Editing a helical minibinder against 5-hydroxyisourate hydrolase

The starting design is a 71-residue minibinder that lays its second and third helices across strands and loops of 5-hydroxyisourate hydrolase from Bacillaceae. Every structure and outcome here is computed in silico, and none is measured.

Target sequence: MSGKLTTHVLDTSIGRPASGILVELWRYEPKAGEFQKICEGRVKENGRFDKPLLEGTEMRTGRYEMLFHVYDYFQSQEVYQTEPPFYNVIPVSFGIADAAEHYHVPLLIAPGGYSTYRGS

Starting design: DAADELREFLRHALEFIEQYGGDDEADNLKRLLRYVLEEIDEGEDEDEIRDEIDMLIFLVRDFMRAHRERQ

Modelled complex:
């Protein structure tokens, strides 16, 4: 039985998925004493990736951080933003304590705000 | 059935928000709720949808609270 890590990004300012937003995934490596990038990609039109960010043997316990490139996304949507923007990259720090569990890290975004929760 | 419970919640929220339609906040929130309802019908992962609904519950509750005070 294998867990997985997924995300879903919704744009509350238009009530639709944040199509094409760039997301990076990083994991803390204790031996190196630093976070190292595992992967990155752009979500599809539905605000999700086609497959989990981590699954199978890639699921490991540890400290993680997702970086959501909201400035680039809102620029692509032709939304006015100041220079520098109020939000550039939104980090979400979380932990995976059980590699057999499903971890979903969703994000709601707008030019002036963001929210994330884990319900269960 | 967990999917049926999620559908009922979304439909009730949509019915409530429909009564106060006509502003951008209501329109955007309805669009998001309909989108999540479509995800349930398309067979998306129920655990993921539940987490998303938990996140959206705060937006719905804030909307309901704000509009009740205006009534």

Helix 2 follows the target's stretch from L10 to P17. Helix 3 presents acidic side chains to a polar patch formed by target H8, R48 and H104, and nonpolar ones to target P106, L108 and Y117. Each mutant is made from the best design so far, called the baseline, and compared with it. All edits are to the binder.

1. R31→S/D51→S/E52→Q. Binder R31 hydrogen-bonds to the backbone of target I14, D51 rests against target H104, and E52 hydrogen-bonds to target H8 and H104 while forming a salt bridge with R48. For this mutant, the model expects binding to fall. It finds no reliable placement for the binder. Shorter side chains and lost charges probably weaken both helices' hold, but the edits cannot be judged separately here. The baseline stays.

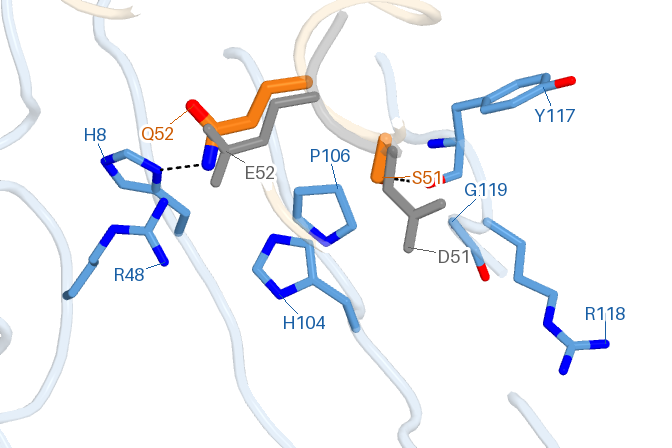
E52→Q and D51→S near target H8, R48 and H104, with old side chains in gray, new ones in orange and target residues in blue. Here and below, any dashes link polar atoms that lie close in one sampled model; the text goes by what most predictions agree on, which may be fewer bonds.

2. E48→A/F58→L/L59→N. Binder E48 hydrogen-bonds to target T6 and pairs with target R48, while F58 and L59 lie against target Y117 and L108, respectively. The prediction suggests much poorer binding, and the bound arrangement is uncertain. Losing a salt bridge, an aromatic ring and a nonpolar contact together may be too much for helix 3. The mutant is dropped.

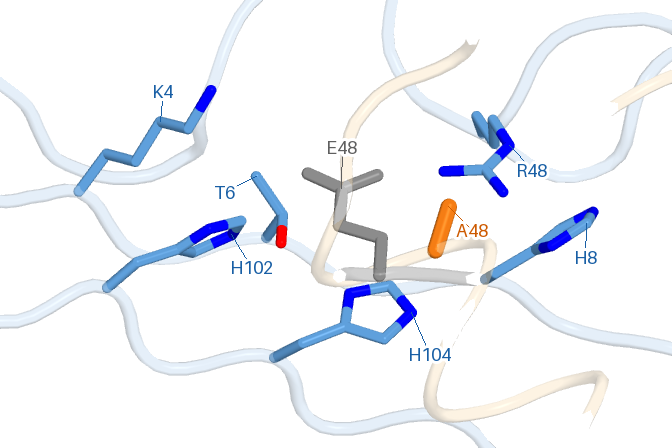
E48→A, laid onto the earlier design's pose, near target T6, R48 and H104.

3. M55→E. The binder's methionine nestles among target P106, L108, T116 and Y117. Against the baseline, this edit likely loses on binding. No dependable pose emerges. With the helix seated as it is, the carboxylate would presumably land in a largely nonpolar site, shedding water without gaining a good partner. Methionine stays.

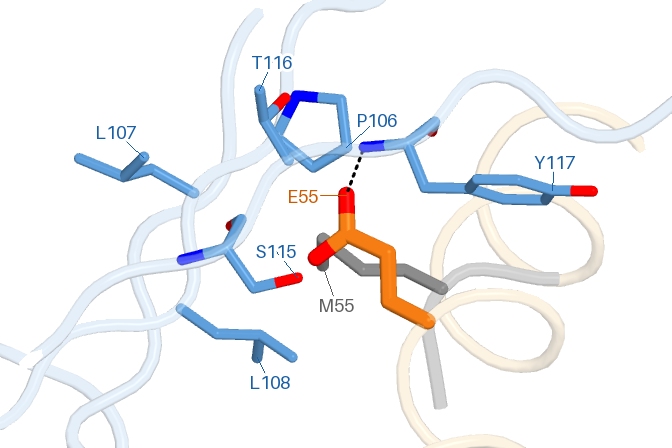
M55→E beside target P106, L108, T116 and Y117.

4. M55→F. The same methionine, in the same site by target P106 and L108, becomes aromatic. When introduced into this binder, the edit is predicted to impair binding, and the model cannot settle on a placement. Being nonpolar seems insufficient: a rigid ring may not fit where a flexible chain does. The baseline is unchanged.

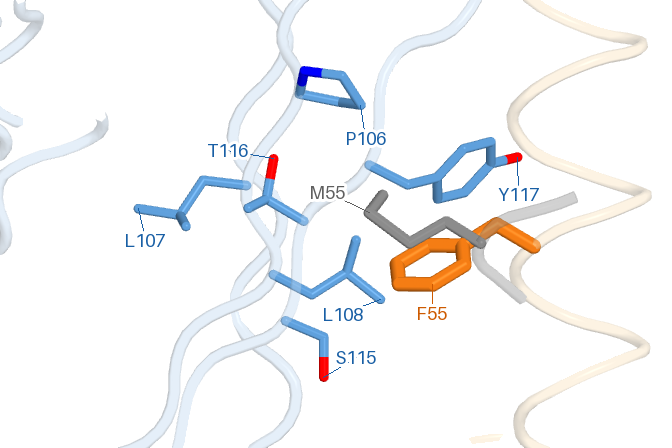
M55→F beside target P106, L108, T116 and Y117.

5. L32→A/L56→I. Binder L32 touches target L10, T12 and G15, and L56 touches target L108. The predicted result is that binding deteriorates, with no trustworthy pose. Alanine could leave a gap, and isoleucine branches closer to the backbone than leucine, so either might spoil the fit. Both leucines are retained.

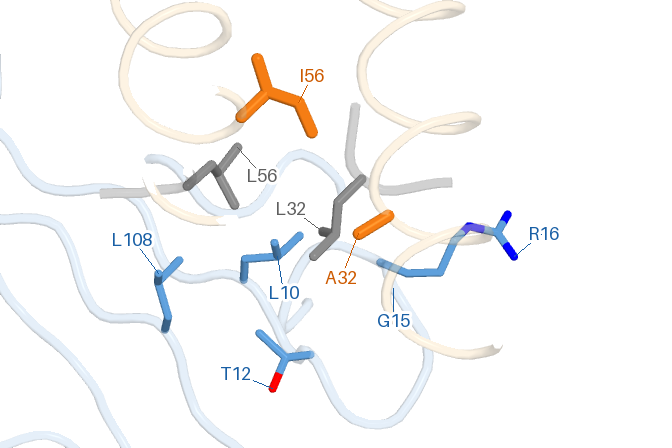
L32→A/L56→I near target L10, T12, G15 and L108.

6. E52→Q. This edit, now alone, neutralizes the glutamate that engages target H8, H104 and R48. The model expects binding to fall. Glutamine keeps the hydrogen bond to H8 but loses the bond to H104 and the salt bridge, and binder L56 leaves target L108. Since the two side chains are almost the same shape, the polar patch probably needs a carboxylate facing it. The edit is discarded.

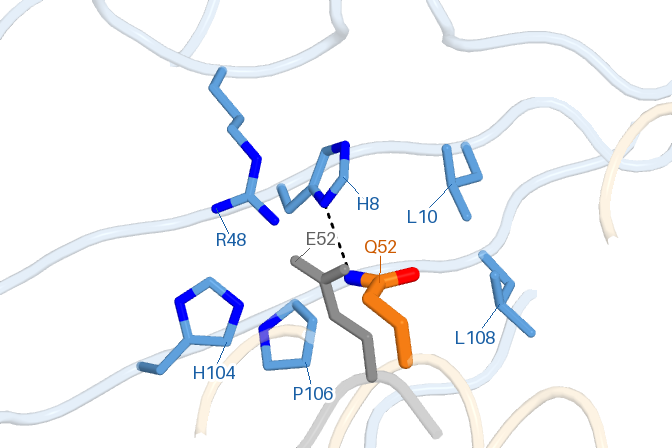
E52→Q among target H8, R48 and H104.

7. D51→N/D54→Y/L59→F. The old residues touch target H104, G119 and L108, respectively. The calculation suggests essentially unchanged binding. Binder N51 hydrogen-bonds to the backbone of target G119, Y54 leans on target Y117, and F59 reaches target T12 as well as L108. These positions appear tolerant, though gains and losses could be cancelling. The baseline stands.

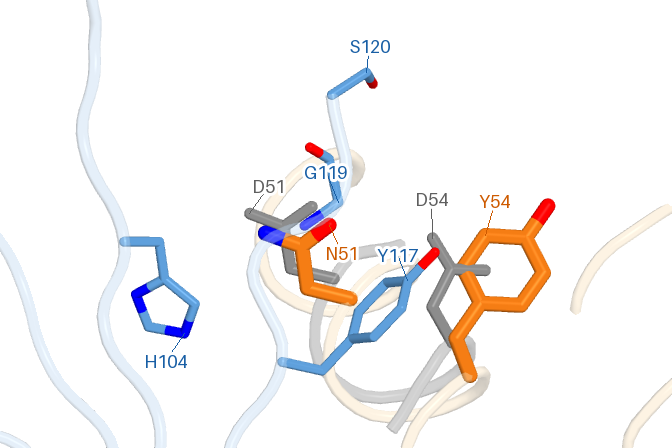
D51→N and D54→Y near target H104, Y117 and G119.

8. R31→I. The binder's arginine hydrogen-bonds to the backbone of target I14 and lies along G15 and R16. Against the baseline, this edit likely loses on binding by a wide margin, and no credible pose is found. Isoleucine has neither arginine's reach nor its hydrogen-bond donors, which suggests that the link to the target's backbone is an important anchor. Arginine stays.

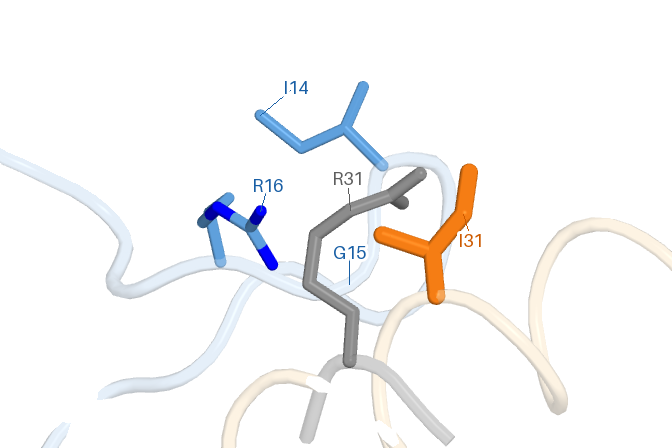
R31→I beside target I14, G15 and R16.

9. D45→E. This aspartate, in a binder loop, forms a salt bridge with target K4. Lengthening it has no appreciable effect on predicted binding. The bridge survives, and binder E45 and D47 both gain hydrogen bonds to target H102. Such peripheral bonds probably add little because water competes for them. The edit is not adopted.

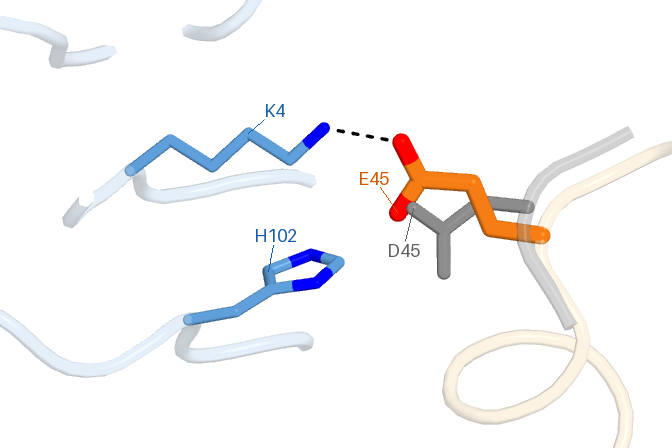
D45→E near target K4 and H102.

10. E52→Y/D54→E. Binder E52 ties together target H8, H104 and R48, while D54 touches target G119. Here the prediction is that binding improves. The binder shifts on the target. Y52 rests against target H8, and the longer E54 hydrogen-bonds to the side chain and backbone of target S120. In the new pose, binder D51 takes over the bonds to both histidines and R48, and M55 lies against target H8, L10 and L108. The polar patch thus still has a carboxylate, which may explain why losing E52 is tolerated here but not in mutant 6. Neither edit can be credited alone, and the pair becomes the baseline.

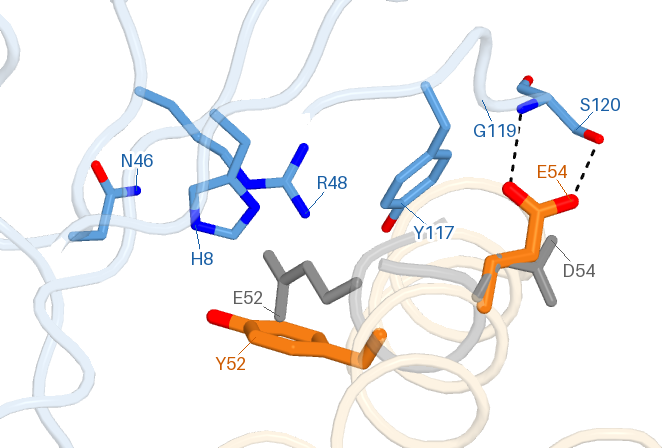
E52→Y/D54→E, with the old binder laid onto the new pose, near target H8, R48, G119 and S120.

11. L32→Y. The binder's leucine now touches target L10 and G15. The model expects binding to hold. Tyrosine keeps the same partners, and binder N28 gains a hydrogen bond to the backbone of target T12. However, the M55 backbone loses its bond to target Y117, and L59 parts from target T12. The exchange seems about even, and leucine remains in the baseline.

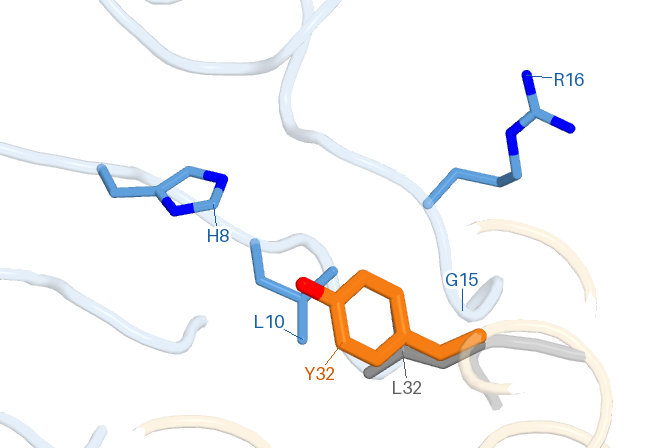
L32→Y beside target L10 and G15.

12. Y35→W/D51→E/M55→E. Binder Y35 lies over target R16 and P17, D51 engages the two histidines and R48, and M55 contacts target H8, L10 and L108. Modelling this mutant suggests better binding. W35 extends to target N46, E51 keeps the salt bridge with R48, and E55 takes up the hydrogen bonds to H8 and H104. M55→E was unfavorable in mutant 3, but the shifted helix now puts position 55 within reach of the histidines, plausibly giving the charge the partners it lacked. The share of each edit is unknown, and all three are carried forward.

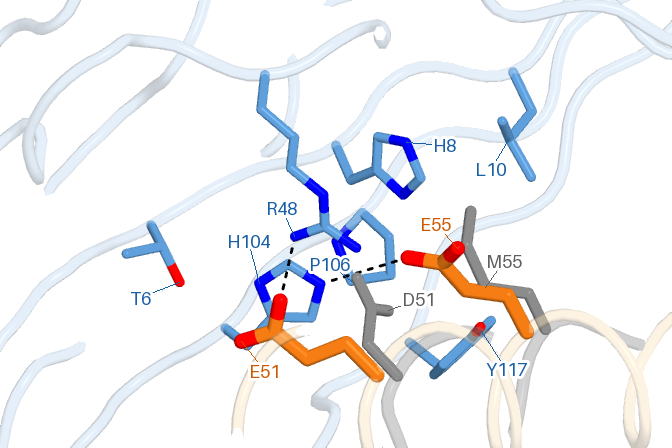
M55→E and D51→E near target H8, R48 and H104.

13. L32→Y. The edit returns on the new baseline, where leucine touches target L10 and G15 and shares a backbone hydrogen bond with G15. Against this baseline, it likely wins on binding. The ring also reaches target P17, and new hydrogen bonds join binder N28, R50 and E51 to target T12, H102 and T6, respectively, although Y52 and E55 lose some packing. The contrast with mutant 11 suggests that the ring's value depends on its surroundings, perhaps including W35 one helical turn away. Y32 joins the baseline.

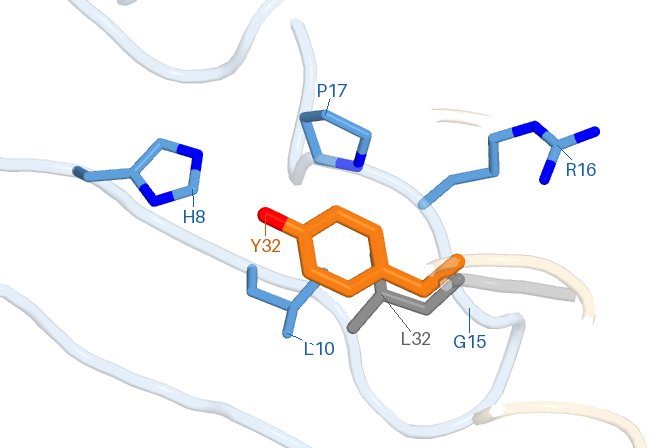
L32→Y beside target L10, G15 and P17.

14. W35→D. The binder's tryptophan covers target R16, P17 and N46. In this binder, the edit is predicted to impair binding severely, and the pose becomes unreliable. Aspartate might seem a good match for R16, but a short, charged side chain probably cannot replace the broad surface of an indole ring. Tryptophan is kept.

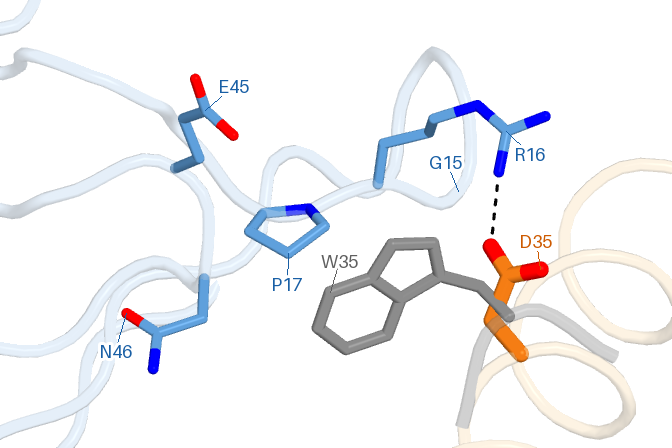
W35→D near target R16, P17 and N46.

15. N28→Y/R31→T. Binder N28 hydrogen-bonds to the backbone of target T12 and S13. R31 bonds to that of target I14, while lying close to the like charge of target R16. The computed verdict is that binding deteriorates sharply, with no convincing placement. Any relief of charge repulsion seems outweighed by lost backbone bonds or the bulk of tyrosine. The result agrees with mutant 8, but does not reveal the cost of N28→Y alone. The baseline stays.

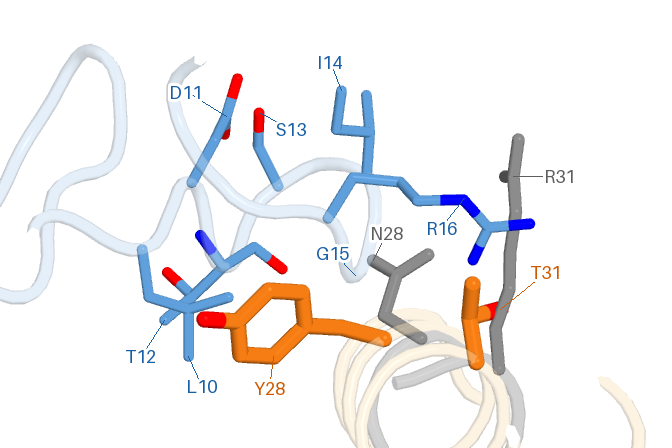
N28→Y/R31→T, laid onto the earlier design's pose, along target T12, S13, I14 and R16.

16. D62→R. This aspartate on helix 3 has no lasting contact with the target. For this edit, the model expects binding to rise. Arginine only grazes target T12 and S115. Elsewhere, binder E48 gains a salt bridge with target R48 and Y52 returns to target H8, while other contacts, including binder D47 with target K4, lapse. The contacts do not clearly explain the gain. R62 enters the baseline.

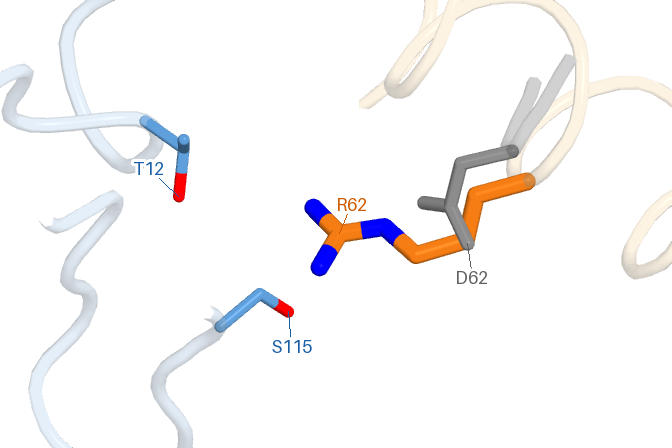
D62→R near target T12 and S115.

17. D47→E. This binder aspartate now has no persistent partner on the target. The prediction suggests little change in binding. Glutamate forms a salt bridge with target K4 and a hydrogen bond to target H102, but as in mutant 9, extra contacts at this edge seem to count for little. The baseline is retained.

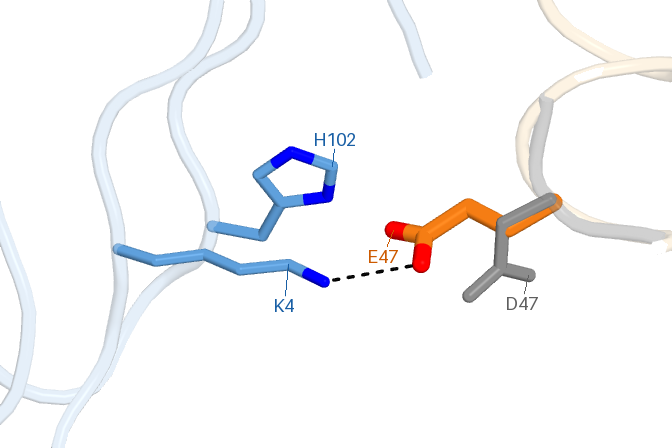
D47→E near target K4 and H102.

The best design overall is mutant 16, which carries L32→Y/Y35→W/D51→E/E52→Y/D54→E/M55→E/D62→R. It is predicted to bind far better than the starting design, and its interface is modelled with confidence.

Final design: DAADELREFLRHALEFIEQYGGDDEADNLKRYLRWVLEEIDEGEDEDEIREYIEELIFLVRRFMRAHRERQ

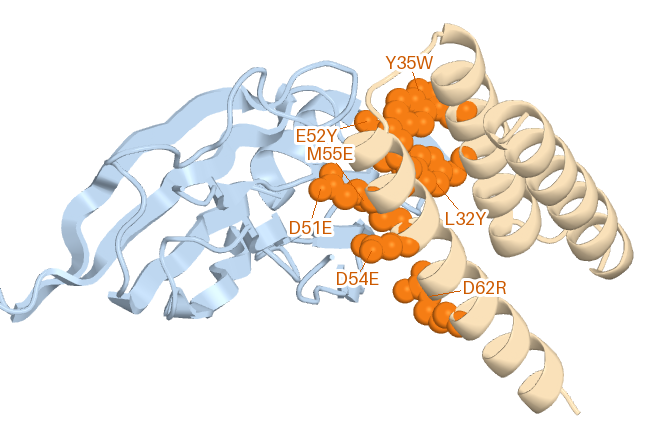
The final complex, with the target in pale blue, the binder in pale orange and side chains that differ from the start as orange spheres.

On helix 2, the predictions favor side chains that hydrogen-bond to the target's backbone from T12 to I14, supplied by binder N28 and especially R31. Beside them they favor aromatic surface: Y32 against target L10 and G15, and W35 over target R16, P17 and N46.

On helix 3, they favor carboxylates facing the target's polar patch, with binder E48 and E51 pairing with target R48 and E55 bonding to target H8. Binder Y52 rests against the same patch, E54 bonds to target S120, and F58 and L59 give nonpolar cover to target L108. Arginine is favored over aspartate at binder position 62, for reasons that remain unclear.

The predictions argue against shortening binder R31, replacing W35 with a small acid, or leaving the target's histidines and R48 without a carboxylate. Extra bonds to target K4 and H102 offer little. Position 55 depends on the pose: methionine is preferred where it faces the target's nonpolar site, and glutamate is accommodated once it can reach the histidines.